# Reading a minibinder interface on a DUF4352 protein

The surface covered by this binder was an exposed strand, its flanking loops and a nearby aromatic patch on a DUF4352 domain-containing protein from Mariniflexile.

Target sequence: MANLFKCLNIISLTFLLSSSCFYGQNPDFKNLDVQILKVEDRYSIPQGSHAILSSRGSFKMIQLVIKNTGKPPINLNFKNVFALDKLGNRYPIYFLKPFPKKKKKLKGNRNLKKTLYFDFPHNHEPVMILIEDRKFQLYF

Starting minibinder, 79 residues: DDDVFKVFVTFFPGGKIVFLVFEGGRNHPYIFEVFFSPPSSLSSSSLKKYYKSVLKDFLNVLKVIEAMRERFRERRRRQ

The binder's third strand paired with the target backbone at H50, I52 and S54. Its helix lay against target H50, Y94 and F95, while binder R26, Y30 and R71 reached target D119.

All structures and outcomes here were computed rather than measured, and real binding may differ. Each candidate carried swaps in the binder and was compared with the incumbent, the best design up to that point.

## 1. Y30K + F35N

Y30K + F35N was predicted to improve binding. Binder K30 still packed on target L53, F59 and Y94, added S55, and replaced tyrosine's hydrogen bond to target D119 with a salt bridge. Lysine's long stem and charged tip plausibly suit an acid beside aromatic rings. Binder N35 kept the backbone bond to target H50 but lost the packing on I52. Binder E23 gained target Y94, and binder R26 released D119. Both swaps were carried forward.

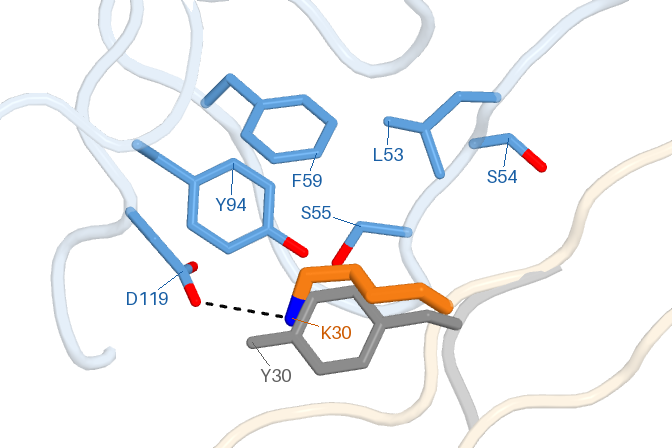
Y30K (old side chain gray, new orange) with target L53, S54, S55, F59, Y94 and D119 (blue). Dashes in these pictures mark polar contacts in a single prediction; some don't hold up in repeat predictions, and the text doesn't count them.

## 2. N27P + E33I + S40P

N27P + E33I + S40P was disfavored by the calculation. Neither proline touched the target steadily, and binder I33 met target I52 as glutamate had. Binder E23 lost target Y94, perhaps because proline reshaped the nearby loop.

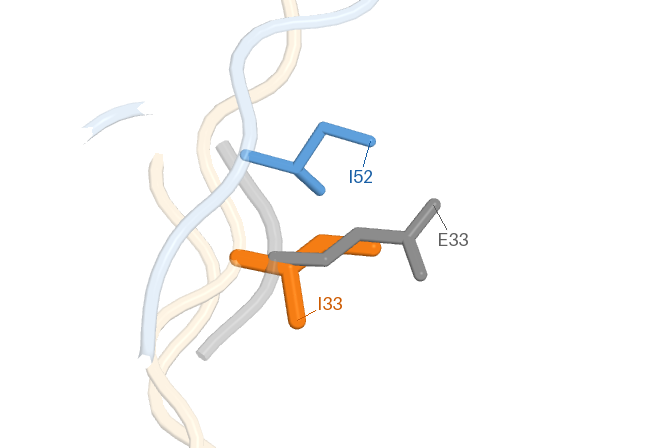
E33I beside target I52.

## 3. K30F + V61L

Predicted affinity was lower with K30F + V61L. Binder F30 packed on target L53, F59 and Y94 but could not supply the salt bridge to D119. Binder R26 took up that bridge, apparently without compensating. Binder L61 only grazed target A51.

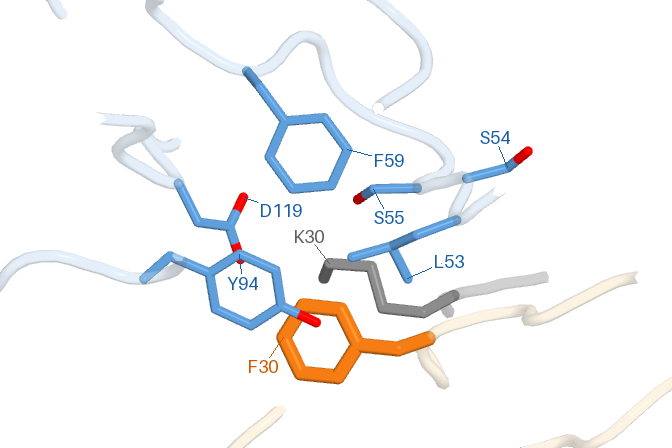
K30F among target L53, F59, Y94 and D119.

## 4. K30D + R71Y

K30D + R71Y was computed to be strongly unfavorable. Binder D30 hydrogen-bonded to target S55 and Y94 but gave up lysine's packing and salt bridge, and an acid near target D119 probably invited repulsion. Binder Y71 packed on target P92, abandoning arginine's hold on the ring and backbone of Y94.

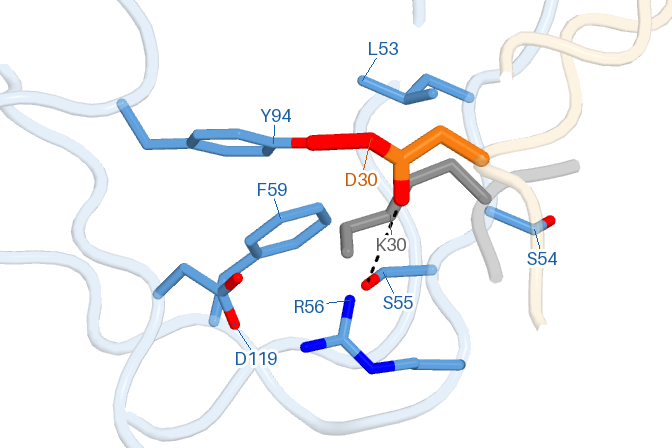
K30D with target S55, F59, Y94 and D119.

## 5. V34A + D57N

V34A + D57N was predicted to impair binding severely. Binder D57 had packed on target G48 and H50 and accepted hydrogen bonds from the S49 and H50 backbone. The neutral N57 merely brushed H50, and binder Y50 and S53 lost that histidine too. Binder position 34 stayed marginal.

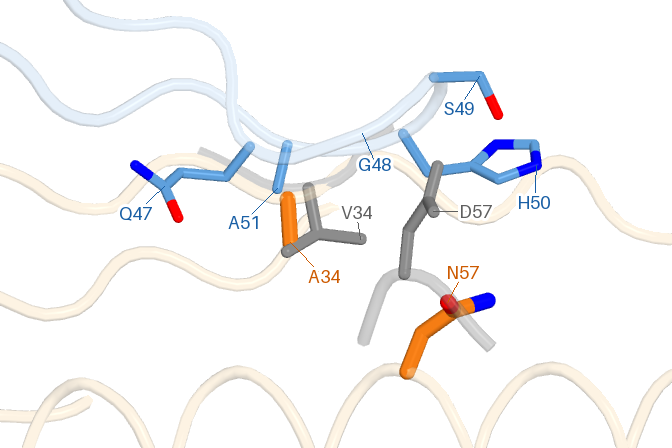
D57N and V34A beside target Q47 through A51.

## 6. V4D + L20E

V4D + L20E was predicted to be neutral. Neither position contacted the target steadily, before or after. The pose shifted: binder V64 and A67 gained target F99 and binder E74 gained target K102, while binder E23 left target Y94. The incumbent remained.

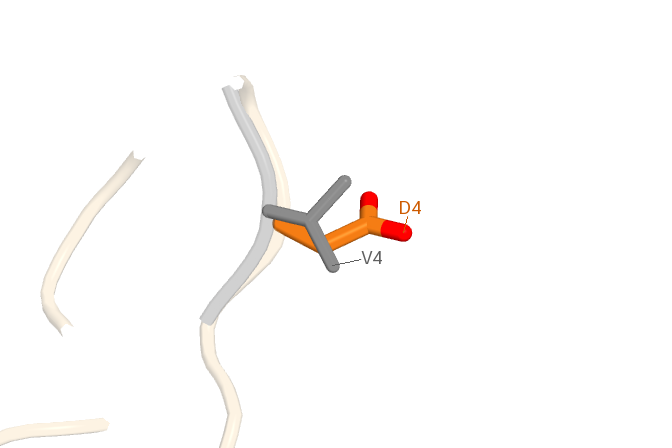
V4D, with the old binder laid onto the new pose and no target residue close enough to draw.

## 7. D57T + R71Q

Predicted affinity was far lower for D57T + R71Q. The model could not place this binder confidently, so its contacts are unknown. The swaps removed charged side chains that had gripped the target backbone at S49, H50 and Y94, and either loss might have mattered.

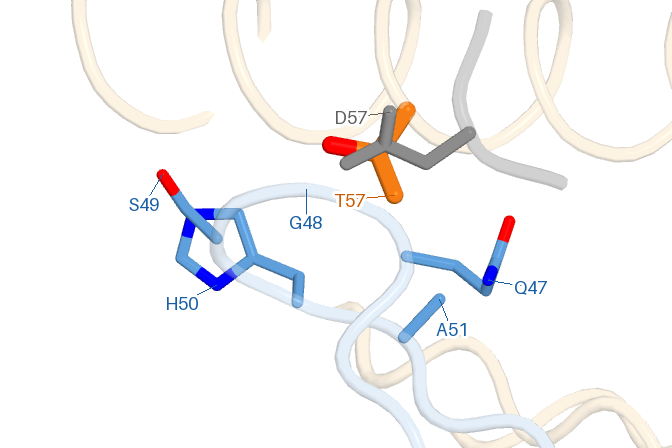
D57T with target Q47 through A51.

## 8. E33I + D57N

E33I + D57N was strongly disfavored by the calculation. Binder I33 preserved the contacts with target I52. This time binder N57 kept its packing and hydrogen-bonded to the backbone of target Q47, S49, H50 and A51. The contacts do not explain the outcome, although the missing negative charge is a suspect.

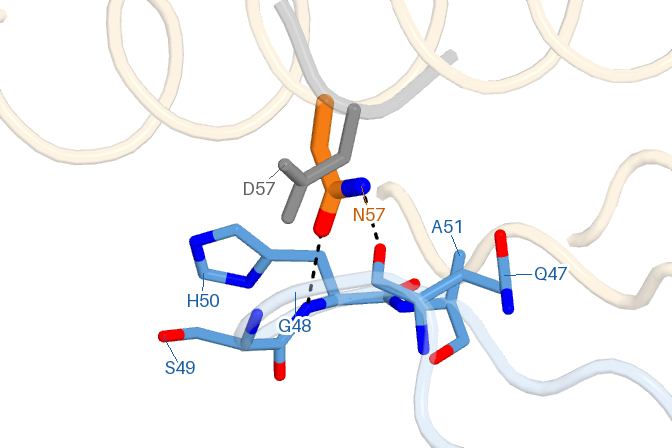
D57N against target Q47, G48, S49, H50 and A51.

## 9. K30E + S53I + V54T

K30E + S53I + V54T was predicted to be highly deleterious. No reliable pose emerged. The swaps reversed the charge that had faced target D119 and altered binder residues that had hydrogen-bonded to or packed on target H50, so both ends of the interface may have suffered.

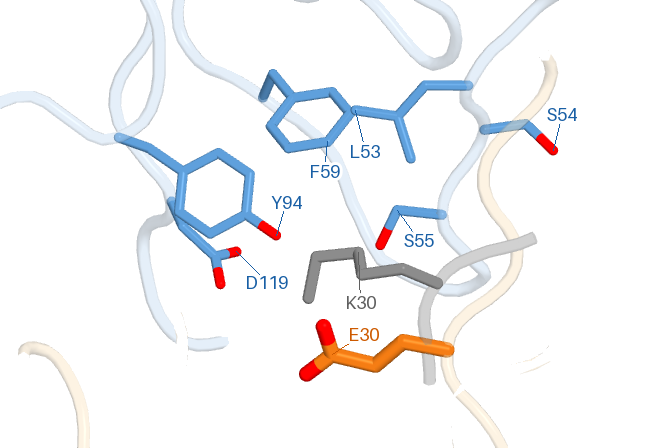
K30E laid onto the incumbent's pose, near target F59, Y94 and D119.

## 10. K30F + E33S

K30F + E33S was computed to be unfavorable. Phenylalanine again kept hydrophobic packing but lost the bridge to target D119. The short binder S33 retained its backbone bond to target I52 but no longer packed on it.

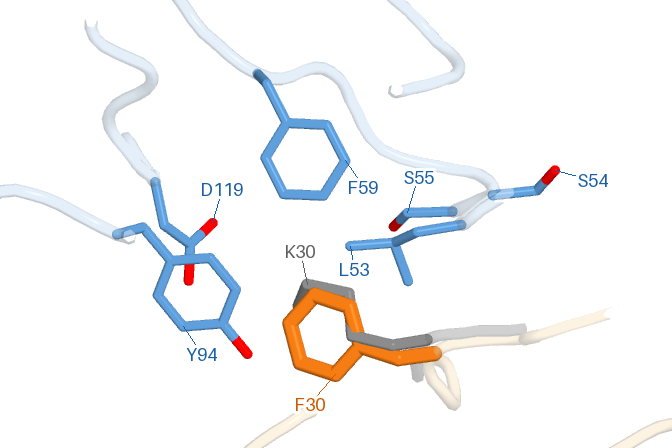
K30F with target L53, S55, F59, Y94 and D119.

## 11. H28N + E33I + A67L

H28N + E33I + A67L was predicted to be beneficial. Binder A67 had made no steady contact, whereas L67 packed on target F99 and P100, nonpolar rings that suit leucine. Binder N28 gave up histidine's packing on target R56 and G57, only skimming S55 and D119. Binder I33 kept target I52. The added packing is a plausible explanation, but no swap was isolated. All three entered the incumbent.

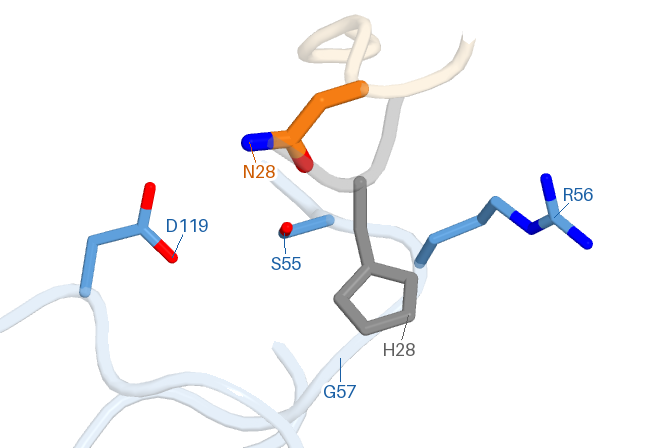
H28N near target S55, R56, G57 and D119.

## 12. K30Y + I31T

K30Y + I31T was predicted to impair binding. The restored binder tyrosine packed on target L53 and Y94 but lacked lysine's contacts with S55, F59 and D119. Binder T31 kept its backbone bond to target S54 and added packing there, while binder E23 and R71 lost packing on target Y94.

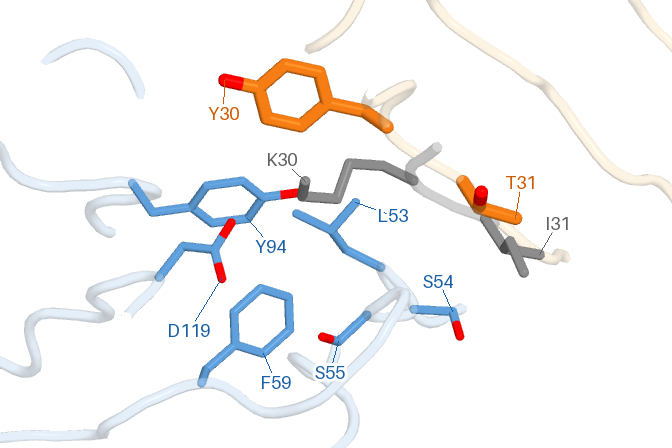
K30Y and I31T with target L53, S54, Y94 and D119.

## 13. N28H + I31T + L67D

The calculation disfavored N28H + I31T + L67D. Binder D67 lost the packing on target F99 and P100, consistent with that patch preferring a nonpolar partner. Binder H28 regained target G57, and binder T31 stayed paired with target S54.

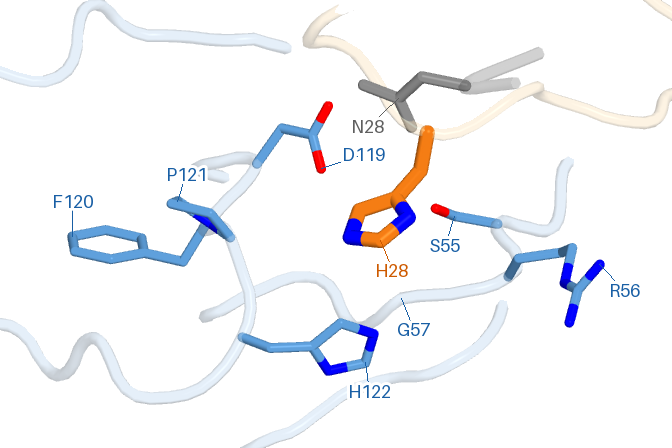
N28H near target S55, R56, G57 and D119.

## 14. I33Q + V61L

Predicted affinity was much lower with I33Q + V61L. Binder Q33 still met target I52, and binder L61 scarcely touched target A51, so the local contacts explain little. Elsewhere, binder F32 lost target Q47 and binder E23 lost target Y94.

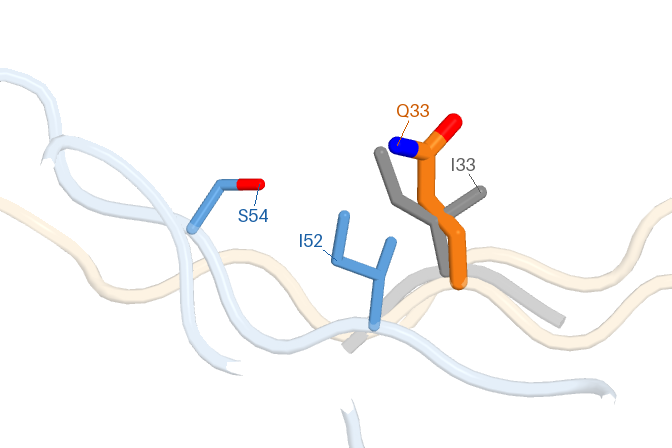
I33Q beside target I52 and S54.

## 15. I31L + V34W + V61F

I31L + V34W + V61F was predicted to be deleterious. Binder L31 remained paired with target S54, and binder W34 extended its packing from target A51 to H50. Binder F61 made no steady contact. The contacts offer no clear cause, though the bulky rings may have crowded the binder.

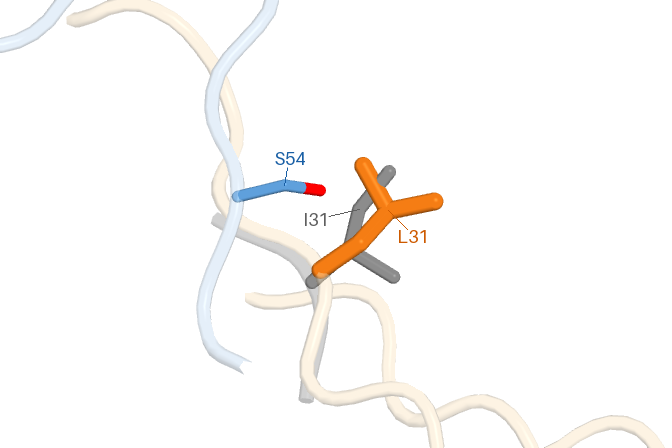
I31L beside target S54.

## 16. K30M + I33V + V61H

K30M + I33V + V61H was computed to be very unfavorable. Its placement was too uncertain to read contacts. Methionine resembles lysine's stem but has no charge to offer target D119. The shorter binder V33 and larger H61 may also have contributed.

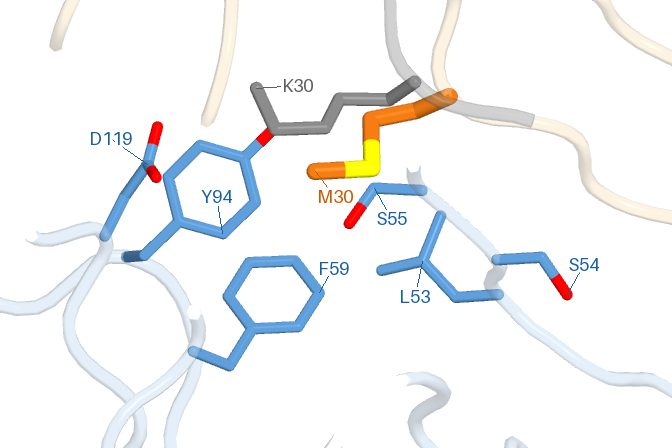
K30M with target F59, Y94 and D119.

## 17. E23P + N28H

E23P + N28H was predicted to impair binding greatly. Binder P23 lost glutamate's hydrogen bond and packing with target Y94, and proline may also have constrained the loop. Binder H28 packed on target R56 and G57, while binder E74 lost a salt bridge to target K79.

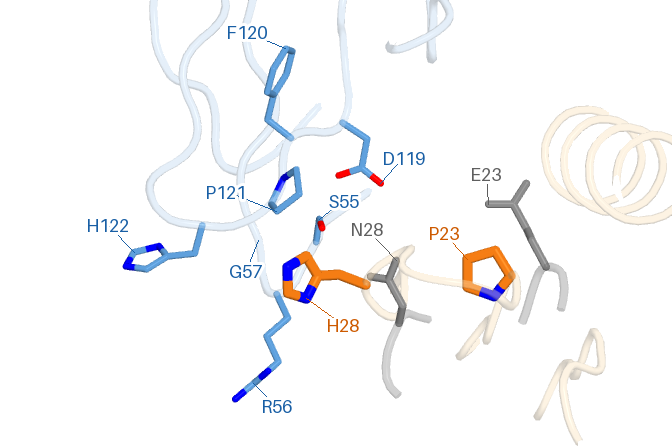
N28H and E23P with target S55, R56, G57 and D119.

## 18. N27P + N28H + S53D

The calculation strongly disfavored N27P + N28H + S53D. Binder D53 lost serine's hydrogen bond to target H50, although binder D57 gained one. Binder P27 made no steady contact and H28 packed on target R56. As in candidate 2, proline at 27 coincided with binder E23 leaving target Y94.

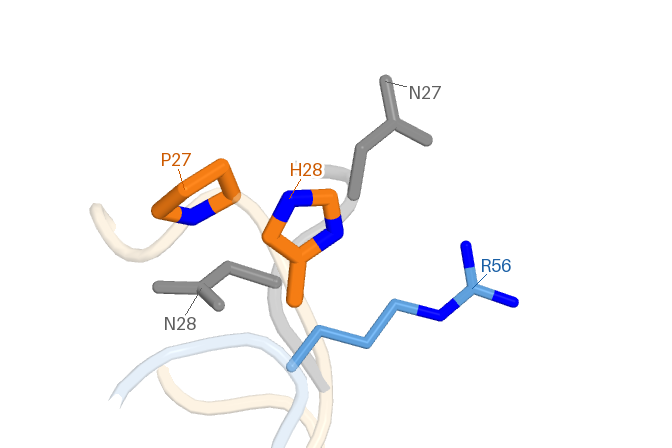
N28H and N27P near target R56, with the old binder laid onto the new pose.

## 19. I31F + F36A

I31F + F36A was favored by the calculation. Binder F31 kept the backbone bond to target S54 and added packing on S54 and S55, suggesting that a broad ring covers these small residues well. Binder position 36 had no steady contact either way, and binder V34 lost target A51. The swaps were adopted together, so credit cannot be divided.

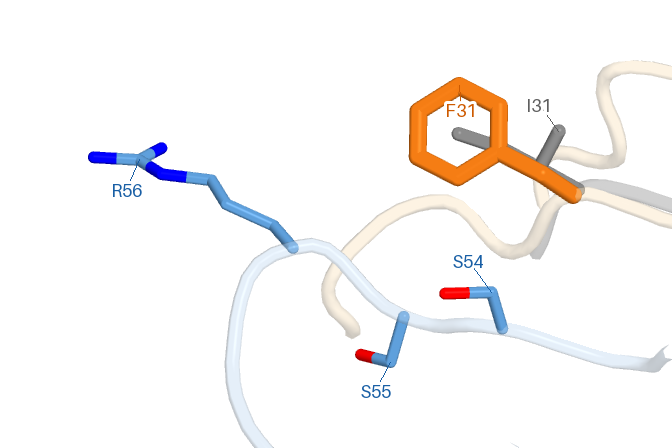
I31F beside target S54, S55 and R56.

## What this target wants

Candidate 19 was the best design, with a confidently modelled interface and predicted affinity far above the start. It carried H28N + Y30K + I31F + E33I + F35N + F36A + A67L.

Final sequence: DDDVFKVFVTFFPGGKIVFLVFEGGRNNPKFFIVNASPPSSLSSSSLKKYYKSVLKDFLNVLKVIELMRERFRERRRRQ

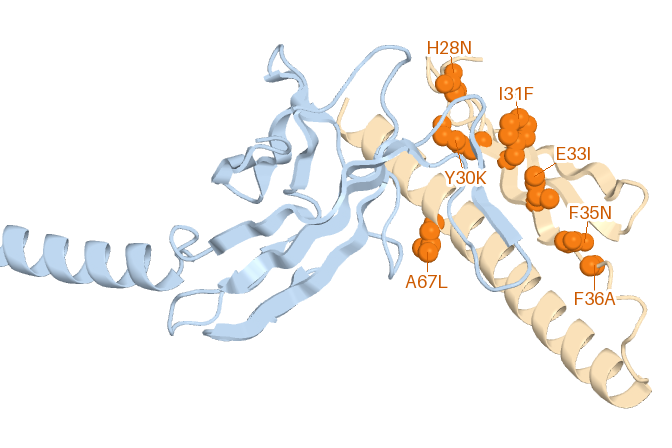
The final complex, with the target pale blue, the binder pale orange and side chains differing from the start as orange spheres.

The predictions favor a strand whose positions 31, 33 and 35 pair with the backbone of target S54, I52 and H50, with phenylalanine at 31 and isoleucine at 33 adding packing. They favor lysine at binder 30, lying on target F59 and Y94 and bridging to D119, with binder E23 and R71 also holding Y94.

On the helix, they favor aspartate at 57 against the backbone of target S49 and H50, supported by binder Y50, S53 and V54. Nonpolar binder V64, L67 and M68 covered target F99, and binder E74 paired with target K79.

The calculations argue against acidic or uncharged residues at binder 30, replacing D57 or R71, an acid at 67, larger side chains at 61, and proline at 23 or 27. Because swaps always came in groups, these preferences remain inferences, best supported at positions 30 and 57.